An arginine on a strand of the YcfA-like protein stands out in the site this nanobody covers. In the starting model, the binder's aspartates pair with its charge, while a phenylalanine and a valine rest against it.

Target sequence: MSKLSICDSKTMIKILMLLGFKELRQKGSHKFFINDKGLTTVIPVHNEDLTRGLIRKILKDINITIDEYEKLKKSI

Starting nanobody (VHH): ELQLVESGGGLVQAGGSLTVSCAASGRTSDIFWMGWSRQAPGKERELVAVIVDDGITRYADTVKGRFTISRDNAKNTLYLQMNSLKPEDTAMYYCAAGLGIPGGLPYWGQGTQVTVSG

Predicted structure:
Amino acid sequence: MSKLSICDSKTMIKILMLLGFKELRQKGSHKFFINDKGLTTVIPVHNEDLTRGLIRKILKDINITIDEYEKLKKSI
Amino acid sequence: ELQLVESGGGLVQAGGSLTVSCAASGRTSDIFWMGWSRQAPGKERELVAVIVDDGITRYADTVKGRFTISRDNAKNTLYLQMNSLKPEDTAMYYCAAGLGIPGGLPYWGQGTQVTVSG
């Protein structure tokens, strides 16, 4: 099992911005992000801890590995 | 399936204007965003303009103020009006669209060449 540490929405948004993602819009309780390659993902507005399942989905959406995520998280 | 076909590319002198178009067909009702990317020789493809289904637009800093993206929903056609063109704008321009499924890969057209001389 790869080590996957938990983060909140605020931290994940910072990670997205480091990766070049920008907010596209907010719809309801969710913010949509896009990068210059057209990849998109969705982050809840509330600054709560994200479940591991949601974190894995976001990493798949943005095409980064768990190792890359952990590295970026440490840099914040 | 969603299909995207670009047109309107060509040769234009620096300082000139050009409009490129993208006709969308198929699953057009599911489109969440559309946009234009460009790829110059030796460069990576970059998304230069985006329009969301609610009308919000986003532009890369390199084209802001010169390019205008618009969409005619009735015709399922995306436009990029390019003004004050520079030789640096020379690229293959690709239409892009994303559905309302986060993380899905965008659909791409075949591209239309824009060449700015002078």
């Amino acid at each position: 099992m790869s080590k996957l540490s938990i983060c909140d929405s605020k931290t994940m948004i910072k990670i997205l911005m480091l990766l070049g993602f920008k907010e596209l819009r907010q719809k309801g309780s969710h913010k949509f992000f896009i990068n210059d390659k057209g990849l998109t993902t969705v982050i809840p507005v509330h600054n709560e801890d994200l479940t591991r399942g949601l974190i894995r989905k976001i990493l798949k959406d943005i095409n980064i590995t768990i190792d890359e995520y952990e590295k970026l998280k440490k840099s914040i | 399936e969603l299909q995207l076909v670009e047109s309107g590319g060509g040769l234009v002198q620096a300082g000139g204007s050009l409009t490129v178009s993208c006709a969308a067909s198929g699953r057009t009702s599911d489109i969440f965003w559309m946009g234009w990317s460009r790829q110059a020789p030796g460069k990576e493809r970059e998304l230069v303009a985006v329009i969301v289904d609610d009308g919000i637009t986003r532009y890369a800093d390199t084209v802001k103020g010169r390019f205008t993206i618009s969409r005619d929903n009735a015709k399922n056609t995306l436009y990029l009006q390019m003004n004050s063109l520079k030789p640096e704008d020379t690229a293959m321009y690709y239409c892009a669209a994303g559905l309302g499924i986060p993380g899905g890969l965008p659909y791409w057209g075949q591209g239309t060449q824009v060449t700015v001389s002078g």

All structures and outcomes here are computed predictions, and real binding may differ. Residues are numbered sequentially along each chain, not by an antibody scheme, and every swap is in the binder.

## Candidate 1: positions 58 and 99

Problem: Would you expect p.Arg58Lys with p.Leu99Arg to loosen the binder's hold?

Solution: No, the predicted hold tightens, and both swaps are kept. In CDR2, Lys58 still lies against target Leu24 but lacks arginine's hydrogen bonds to the backbone of target Glu23 and Leu24. Position 99, in CDR3, makes no lasting contact either way, so the contacts don't explain the gain.

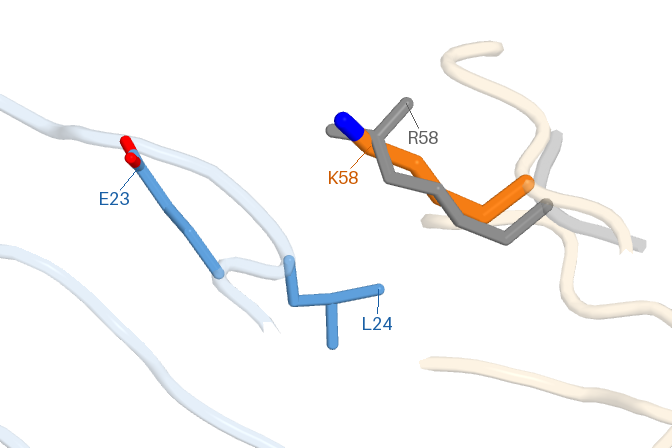
The p.Arg58Lys swap near target Glu23 and Leu24, with the old side chain gray, the new one orange and target residues blue. Throughout, dashed lines are the polar contacts of just the one model drawn; a bond that most other predictions lack is treated as absent in the text.

## Candidate 2: positions 104 and 105

Problem: If we make p.Gly104Ala and p.Leu105Gln, do we lose affinity?

Solution: No, predicted affinity rises, making this the best design so far. Both CDR3 positions only graze the target's Gly38 to Thr40 stretch, before and after, and binder Pro102 loses packing. Again, the contacts offer no clear reason.

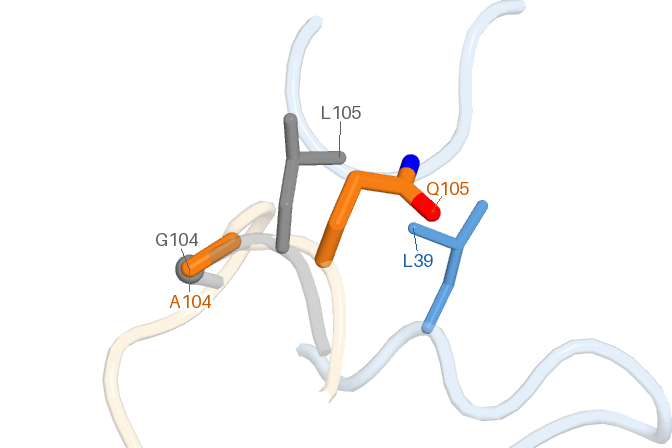
The p.Gly104Ala and p.Leu105Gln swaps beside target Leu39.

## Candidate 3: positions 52 and 53

Problem: Are p.Val52Ile and p.Asp53Thr tolerated without loss of affinity?

Solution: No, predicted affinity falls, and the pair is dropped. Ile52 keeps valine's contacts with target Leu24 and Arg25, but neutral Thr53 cannot replace aspartate's salt bridge to that arginine. The missing charge is a plausible cause, though neither swap is tested alone.

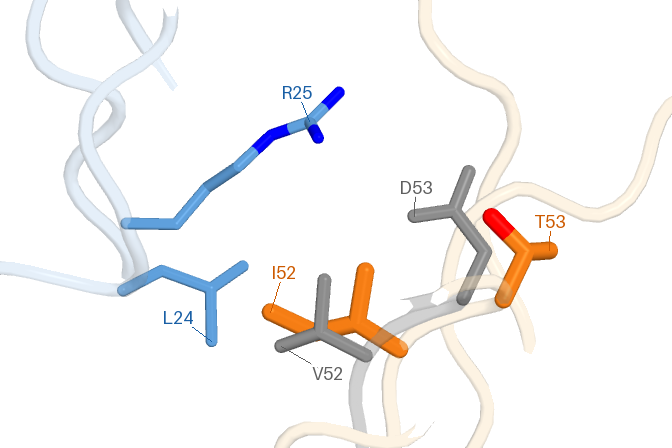
The p.Val52Ile and p.Asp53Thr swaps beside target Leu24 and Arg25.

## Candidate 4: positions 33 and 102

Problem: So if I introduce p.Trp33Gln and p.Pro102Arg, does binding go down?

Solution: Yes, predicted binding drops sharply. In CDR1, Trp33 lays its broad ring against target Ile34 and Gly38, while binder Pro102 only skims the surface. Smaller, polar glutamine may be a poor substitute for that ring, but the candidate cannot be placed reliably, so its contacts are unknown.

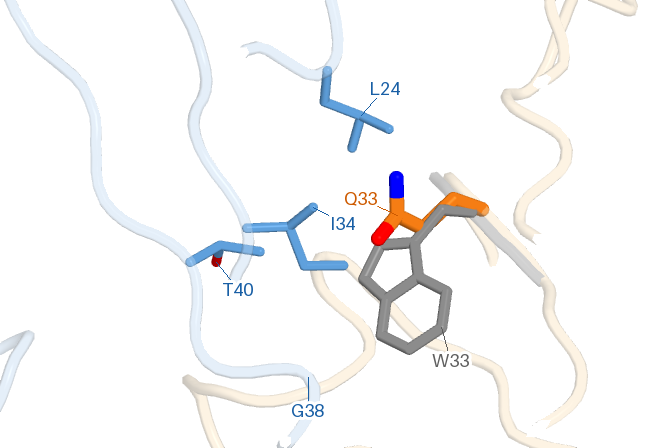
The p.Trp33Gln swap laid onto the earlier pose, near target Ile34 and Gly38.

## Candidate 5: positions 102 and 103

Problem: What would you expect from p.Pro102Ala with p.Gly103Leu?

Solution: Expect much weaker binding. In the best design so far, Gly103 forms a backbone-to-backbone hydrogen bond with target Thr40. Glycine permits tight turns and close approaches that leucine may obstruct, although no trustworthy pose emerges to check this.

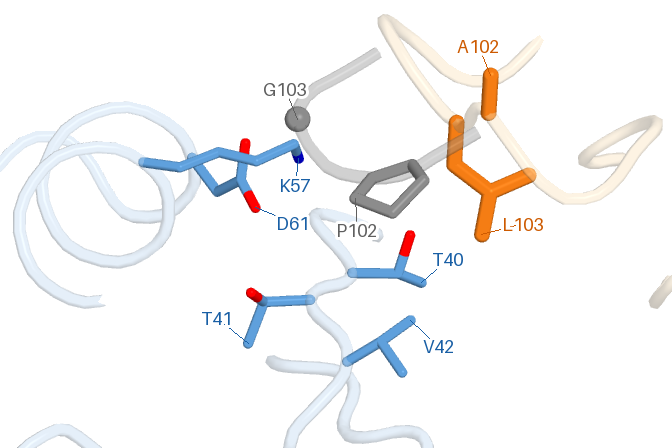
The p.Pro102Ala and p.Gly103Leu swaps laid onto the earlier pose, near target Thr40, Thr41 and Val42.

## Candidate 6: positions 33 and 103

Problem: Where does p.Trp33Ser with p.Gly103Leu land relative to the best design so far?

Solution: Far below it in the prediction. The binder gives up both the ring against target Ile34 and the glycine beside target Thr40, and its placement becomes uncertain. Either loss could be responsible.

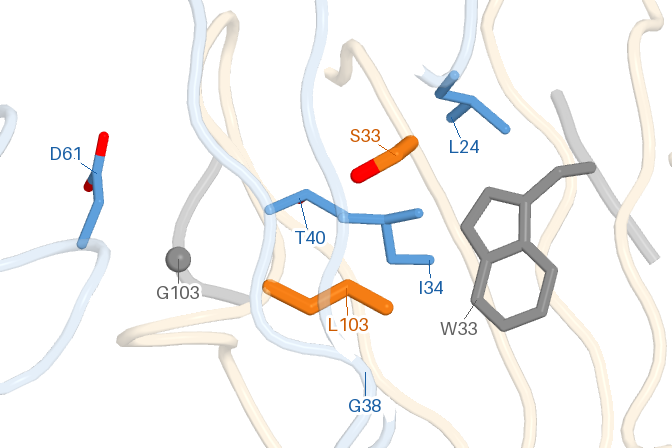
The p.Trp33Ser and p.Gly103Leu swaps with target Ile34, Gly38 and Thr40.

## Candidate 7: positions 33 and 50

Problem: Would you expect p.Trp33Thr with p.Val50Met to loosen the hold?

Solution: Yes, the modelled hold loosens greatly. Threonine offers target Ile34 much less surface than tryptophan, and methionine may be too long where binder Val50 meets target Leu24. Without a dependable pose, both ideas remain guesses.

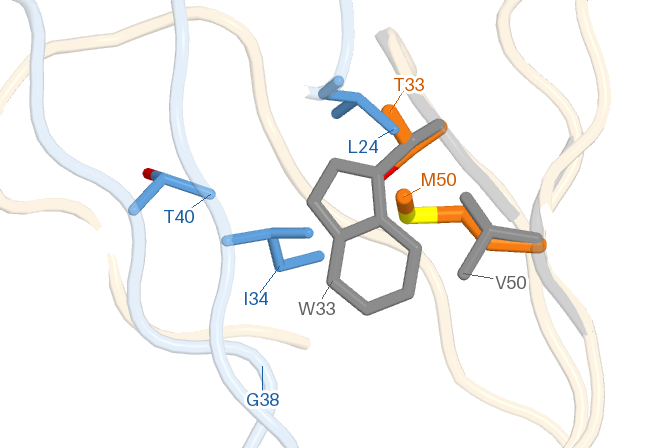
The p.Trp33Thr and p.Val50Met swaps laid onto the earlier pose, near target Leu24 and Ile34.

## Candidate 8: positions 50 and 103

Problem: If we make p.Val50Leu and p.Gly103Arg, do we lose affinity?

Solution: Yes, predicted affinity falls steeply. Both swaps add bulk where the binder already meets the target, at target Leu24 and Thr40 respectively. Crowding is possible, but the model settles on no convincing arrangement.

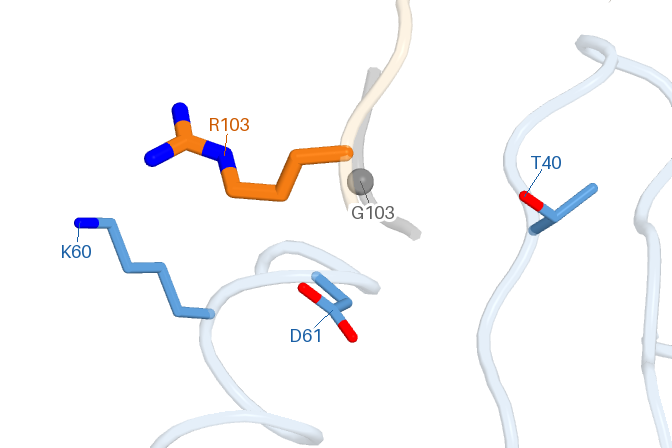
The p.Gly103Arg swap laid onto the earlier pose, near target Thr40, Lys60 and Asp61.

## Candidate 9: positions 58 and 104

Problem: Are p.Lys58Arg and p.Ala104Leu tolerated?

Solution: Yes, predicted affinity is about unchanged, so neither is adopted. Arg58 regains a hydrogen bond to the backbone of target Leu24, while Leu104, like alanine, merely brushes target Gly38. Either long, positive side chain seems acceptable at 58.

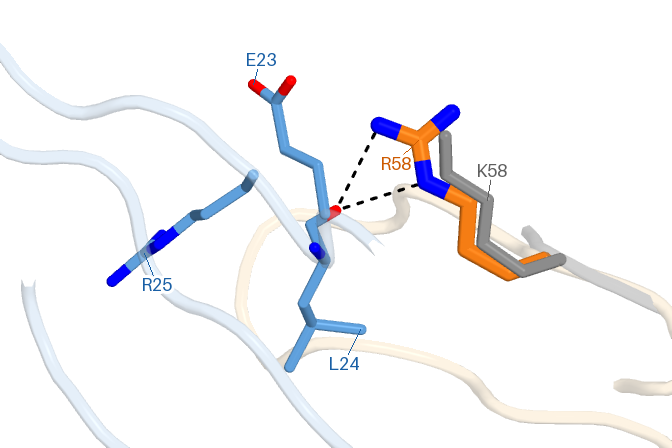
The p.Lys58Arg swap beside target Glu23, Leu24 and Arg25.

## Candidate 10: position 102

Problem: So if I introduce p.Pro102Arg alone, does binding go down?

Solution: No, predicted binding holds steady, and proline stays. Arginine replaces glancing contacts with a salt bridge to target Asp61 and a hydrogen bond to the backbone of target Val42. The cost of taking these groups out of water may cancel the benefit. This result also points to p.Trp33Gln as the likely trouble in candidate 4.

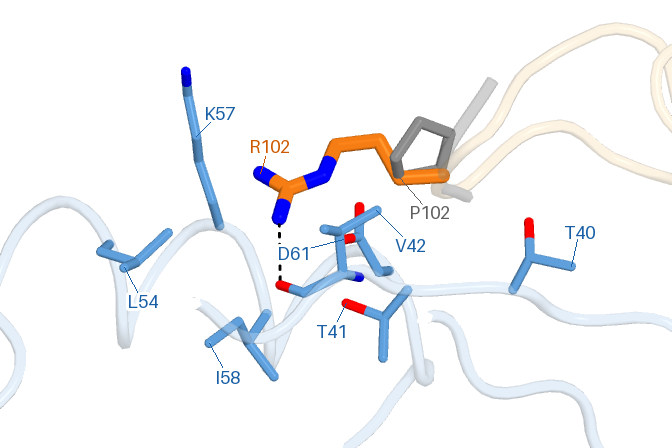
The p.Pro102Arg swap near target Val42 and Asp61.

## Candidate 11: positions 52 and 101

Problem: What would you expect from p.Val52Met with p.Ile101Phe?

Solution: Expect roughly unchanged binding; neither swap is kept. Met52, hydrophobic like valine, covers the same target Leu24 and Arg25, while Phe101 loses isoleucine's faint contact with target Thr40. Binder Phe32 loses packing as binder Trp33 and Pro102 gain some, perhaps an even trade.

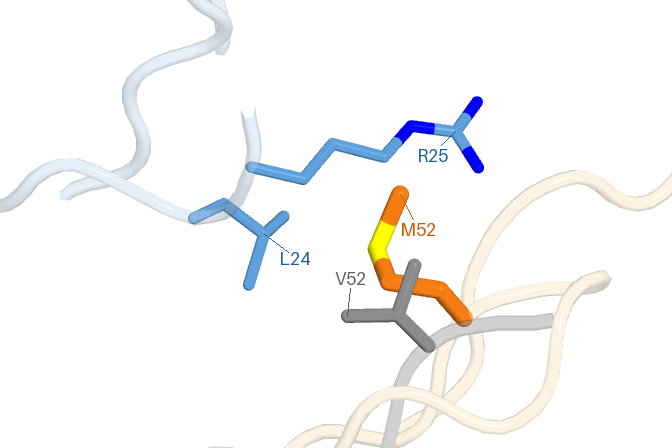
The p.Val52Met swap beside target Leu24 and Arg25.

## Candidate 12: position 103

Problem: Where does p.Gly103His land relative to the best design so far?

Solution: Far below it in predicted binding. Histidine reaches Lys57 and Asp61 on the target's helix and hydrogen bonds to the latter, but the backbone bond to target Thr40 disappears. This single swap shows that position 103 matters, probably because glycine's small size or flexibility lets the loop sit well.

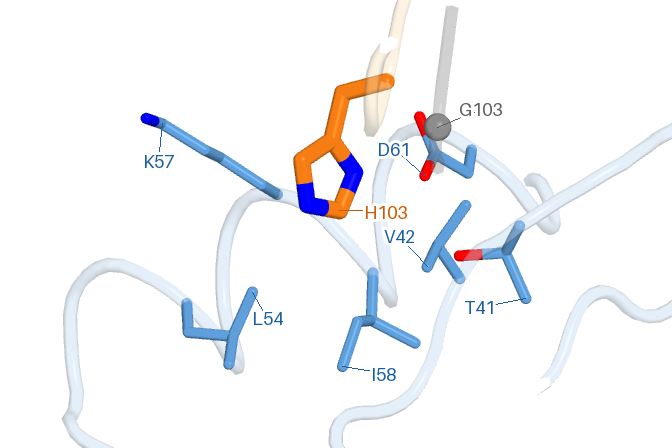
The p.Gly103His swap near target Lys57 and Asp61, with the old binder laid onto the new pose.

## Candidate 13: position 100

Problem: Would you expect p.Gly100Leu to loosen the hold?

Solution: No, the predicted hold tightens greatly, and this becomes the best design so far. Glycine has no stable partner here, whereas Leu100 nestles against target Lys27, His30 and Val42, and its backbone hydrogen bonds to that histidine. Leucine probably covers unused surface, since a valine, a histidine ring and lysine's carbon chain can all support hydrophobic packing.

The pose shifts too. Binder Trp33 moves from target Ile34 and Gly38 to target Phe32 and Thr40, and binder Pro102 now sits against target His30, Val42, Pro44 and Leu54.

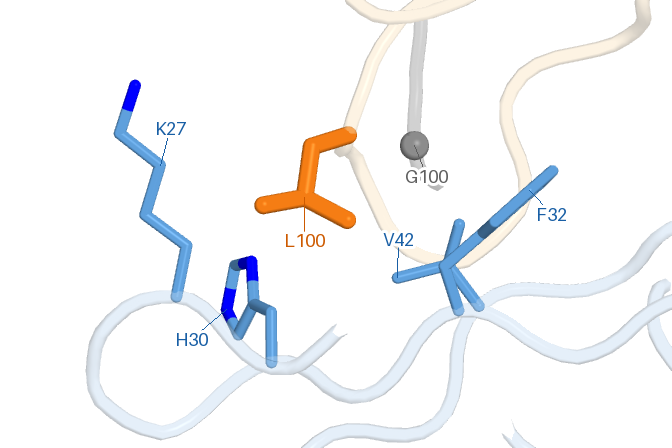
The p.Gly100Leu swap near target Lys27, His30 and Val42, with the old binder laid onto the new pose.

## Candidate 14: positions 100 and 103

Problem: If we make p.Leu100Gly and p.Gly103Trp, do we lose affinity?

Solution: Yes, predicted affinity plunges. Leucine's packing and its bond to target His30 vanish, as does the backbone bond between binder Leu47 and target Asp36. Trp103 leans on target Gly53 and Leu54, engaging a region that glycine only grazes, but apparently cannot compensate and may itself do harm.

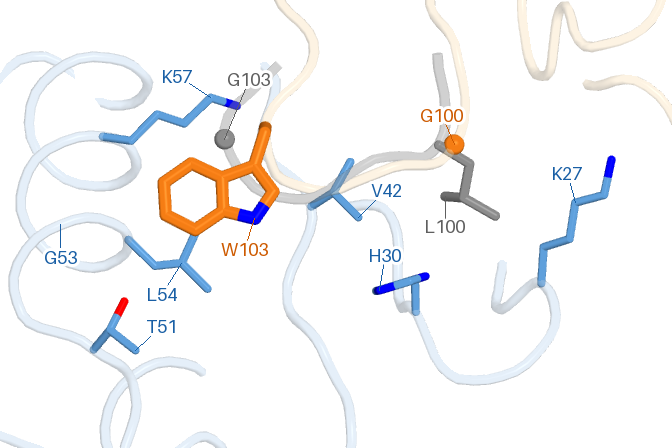
The p.Leu100Gly and p.Gly103Trp swaps with target His30, Val42, Gly53 and Leu54.

## Candidate 15: position 101

Problem: Is p.Ile101Val tolerated?

Solution: Yes, predicted affinity is about the same, and isoleucine stays. Both side chains only skim target Val42, so trimming a carbon probably removes little from the interface.

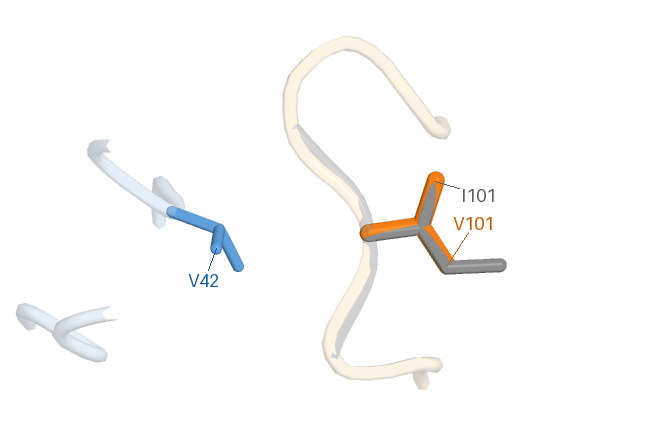
The p.Ile101Val swap beside target Val42.

## Candidate 16: positions 102 and 103

Problem: So if I introduce p.Pro102Tyr and p.Gly103Thr, does binding go down?

Solution: Yes, predicted binding drops. Tyr102 keeps proline's partners and Thr103 hardly reaches target Lys57, but binder Leu100 loses its backbone bond to target His30. Replacing a proline and a glycine may reshape the loop, though their effects cannot be separated.

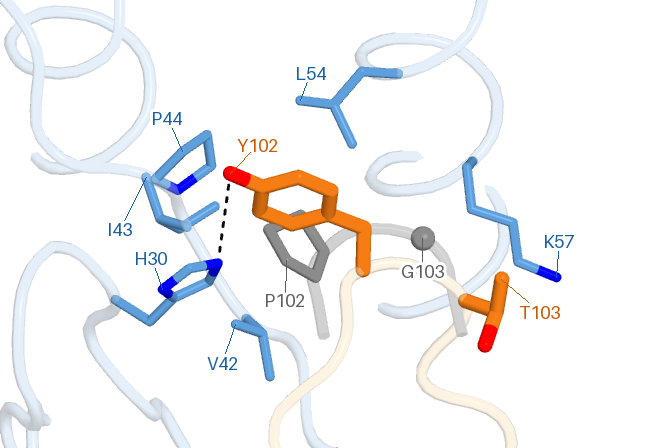
The p.Pro102Tyr and p.Gly103Thr swaps with target His30, Val42, Pro44, Leu54 and Lys57.

## What this target wants

The best design overall is candidate 13, carrying p.Arg58Lys, p.Leu99Arg, p.Gly100Leu, p.Gly104Ala and p.Leu105Gln. It has a confidently modelled interface and is predicted to bind far better than the start.

Final sequence: ELQLVESGGGLVQAGGSLTVSCAASGRTSDIFWMGWSRQAPGKERELVAVIVDDGITKYADTVKGRFTISRDNAKNTLYLQMNSLKPEDTAMYYCAAGRLIPGAQPYWGQGTQVTVSG

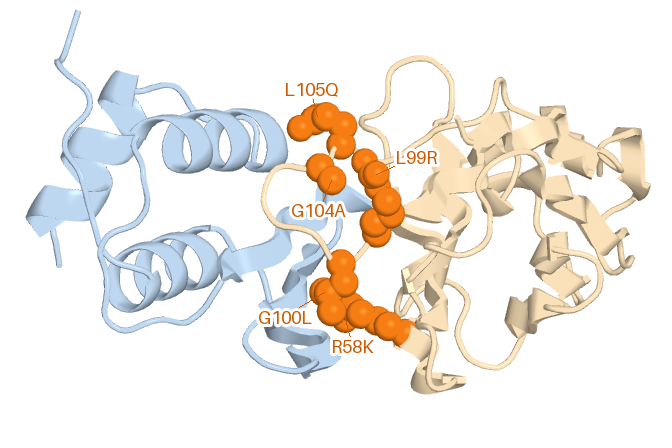
The final complex, with the target pale blue, the binder pale orange and side chains that differ from the start as orange spheres.

The predictions favor hydrophobic cover over the target's strands: binder Leu100 against target Lys27, His30 and Val42, and binder Trp33 against target Phe32 and Thr40. In CDR2, they favor keeping Val50, a hydrophobic residue at 52, and aspartates at 53 and 54 facing target Arg25. That evidence is looser, since 50, 52 and 53 change only in paired swaps and 54 never changes. Also untested are framework Glu44, paired with target Lys37, and framework Leu47, against target Ile34 and Asp36.

Binder positions 58, 101, 102 and 104 each accept some change, but the predictions favor glycine at 103, as every candidate replacing it fares worse, before and after the pose shifts. They argue against a side chain there, a small polar residue at 33 and, more tentatively, losing the charge at 53.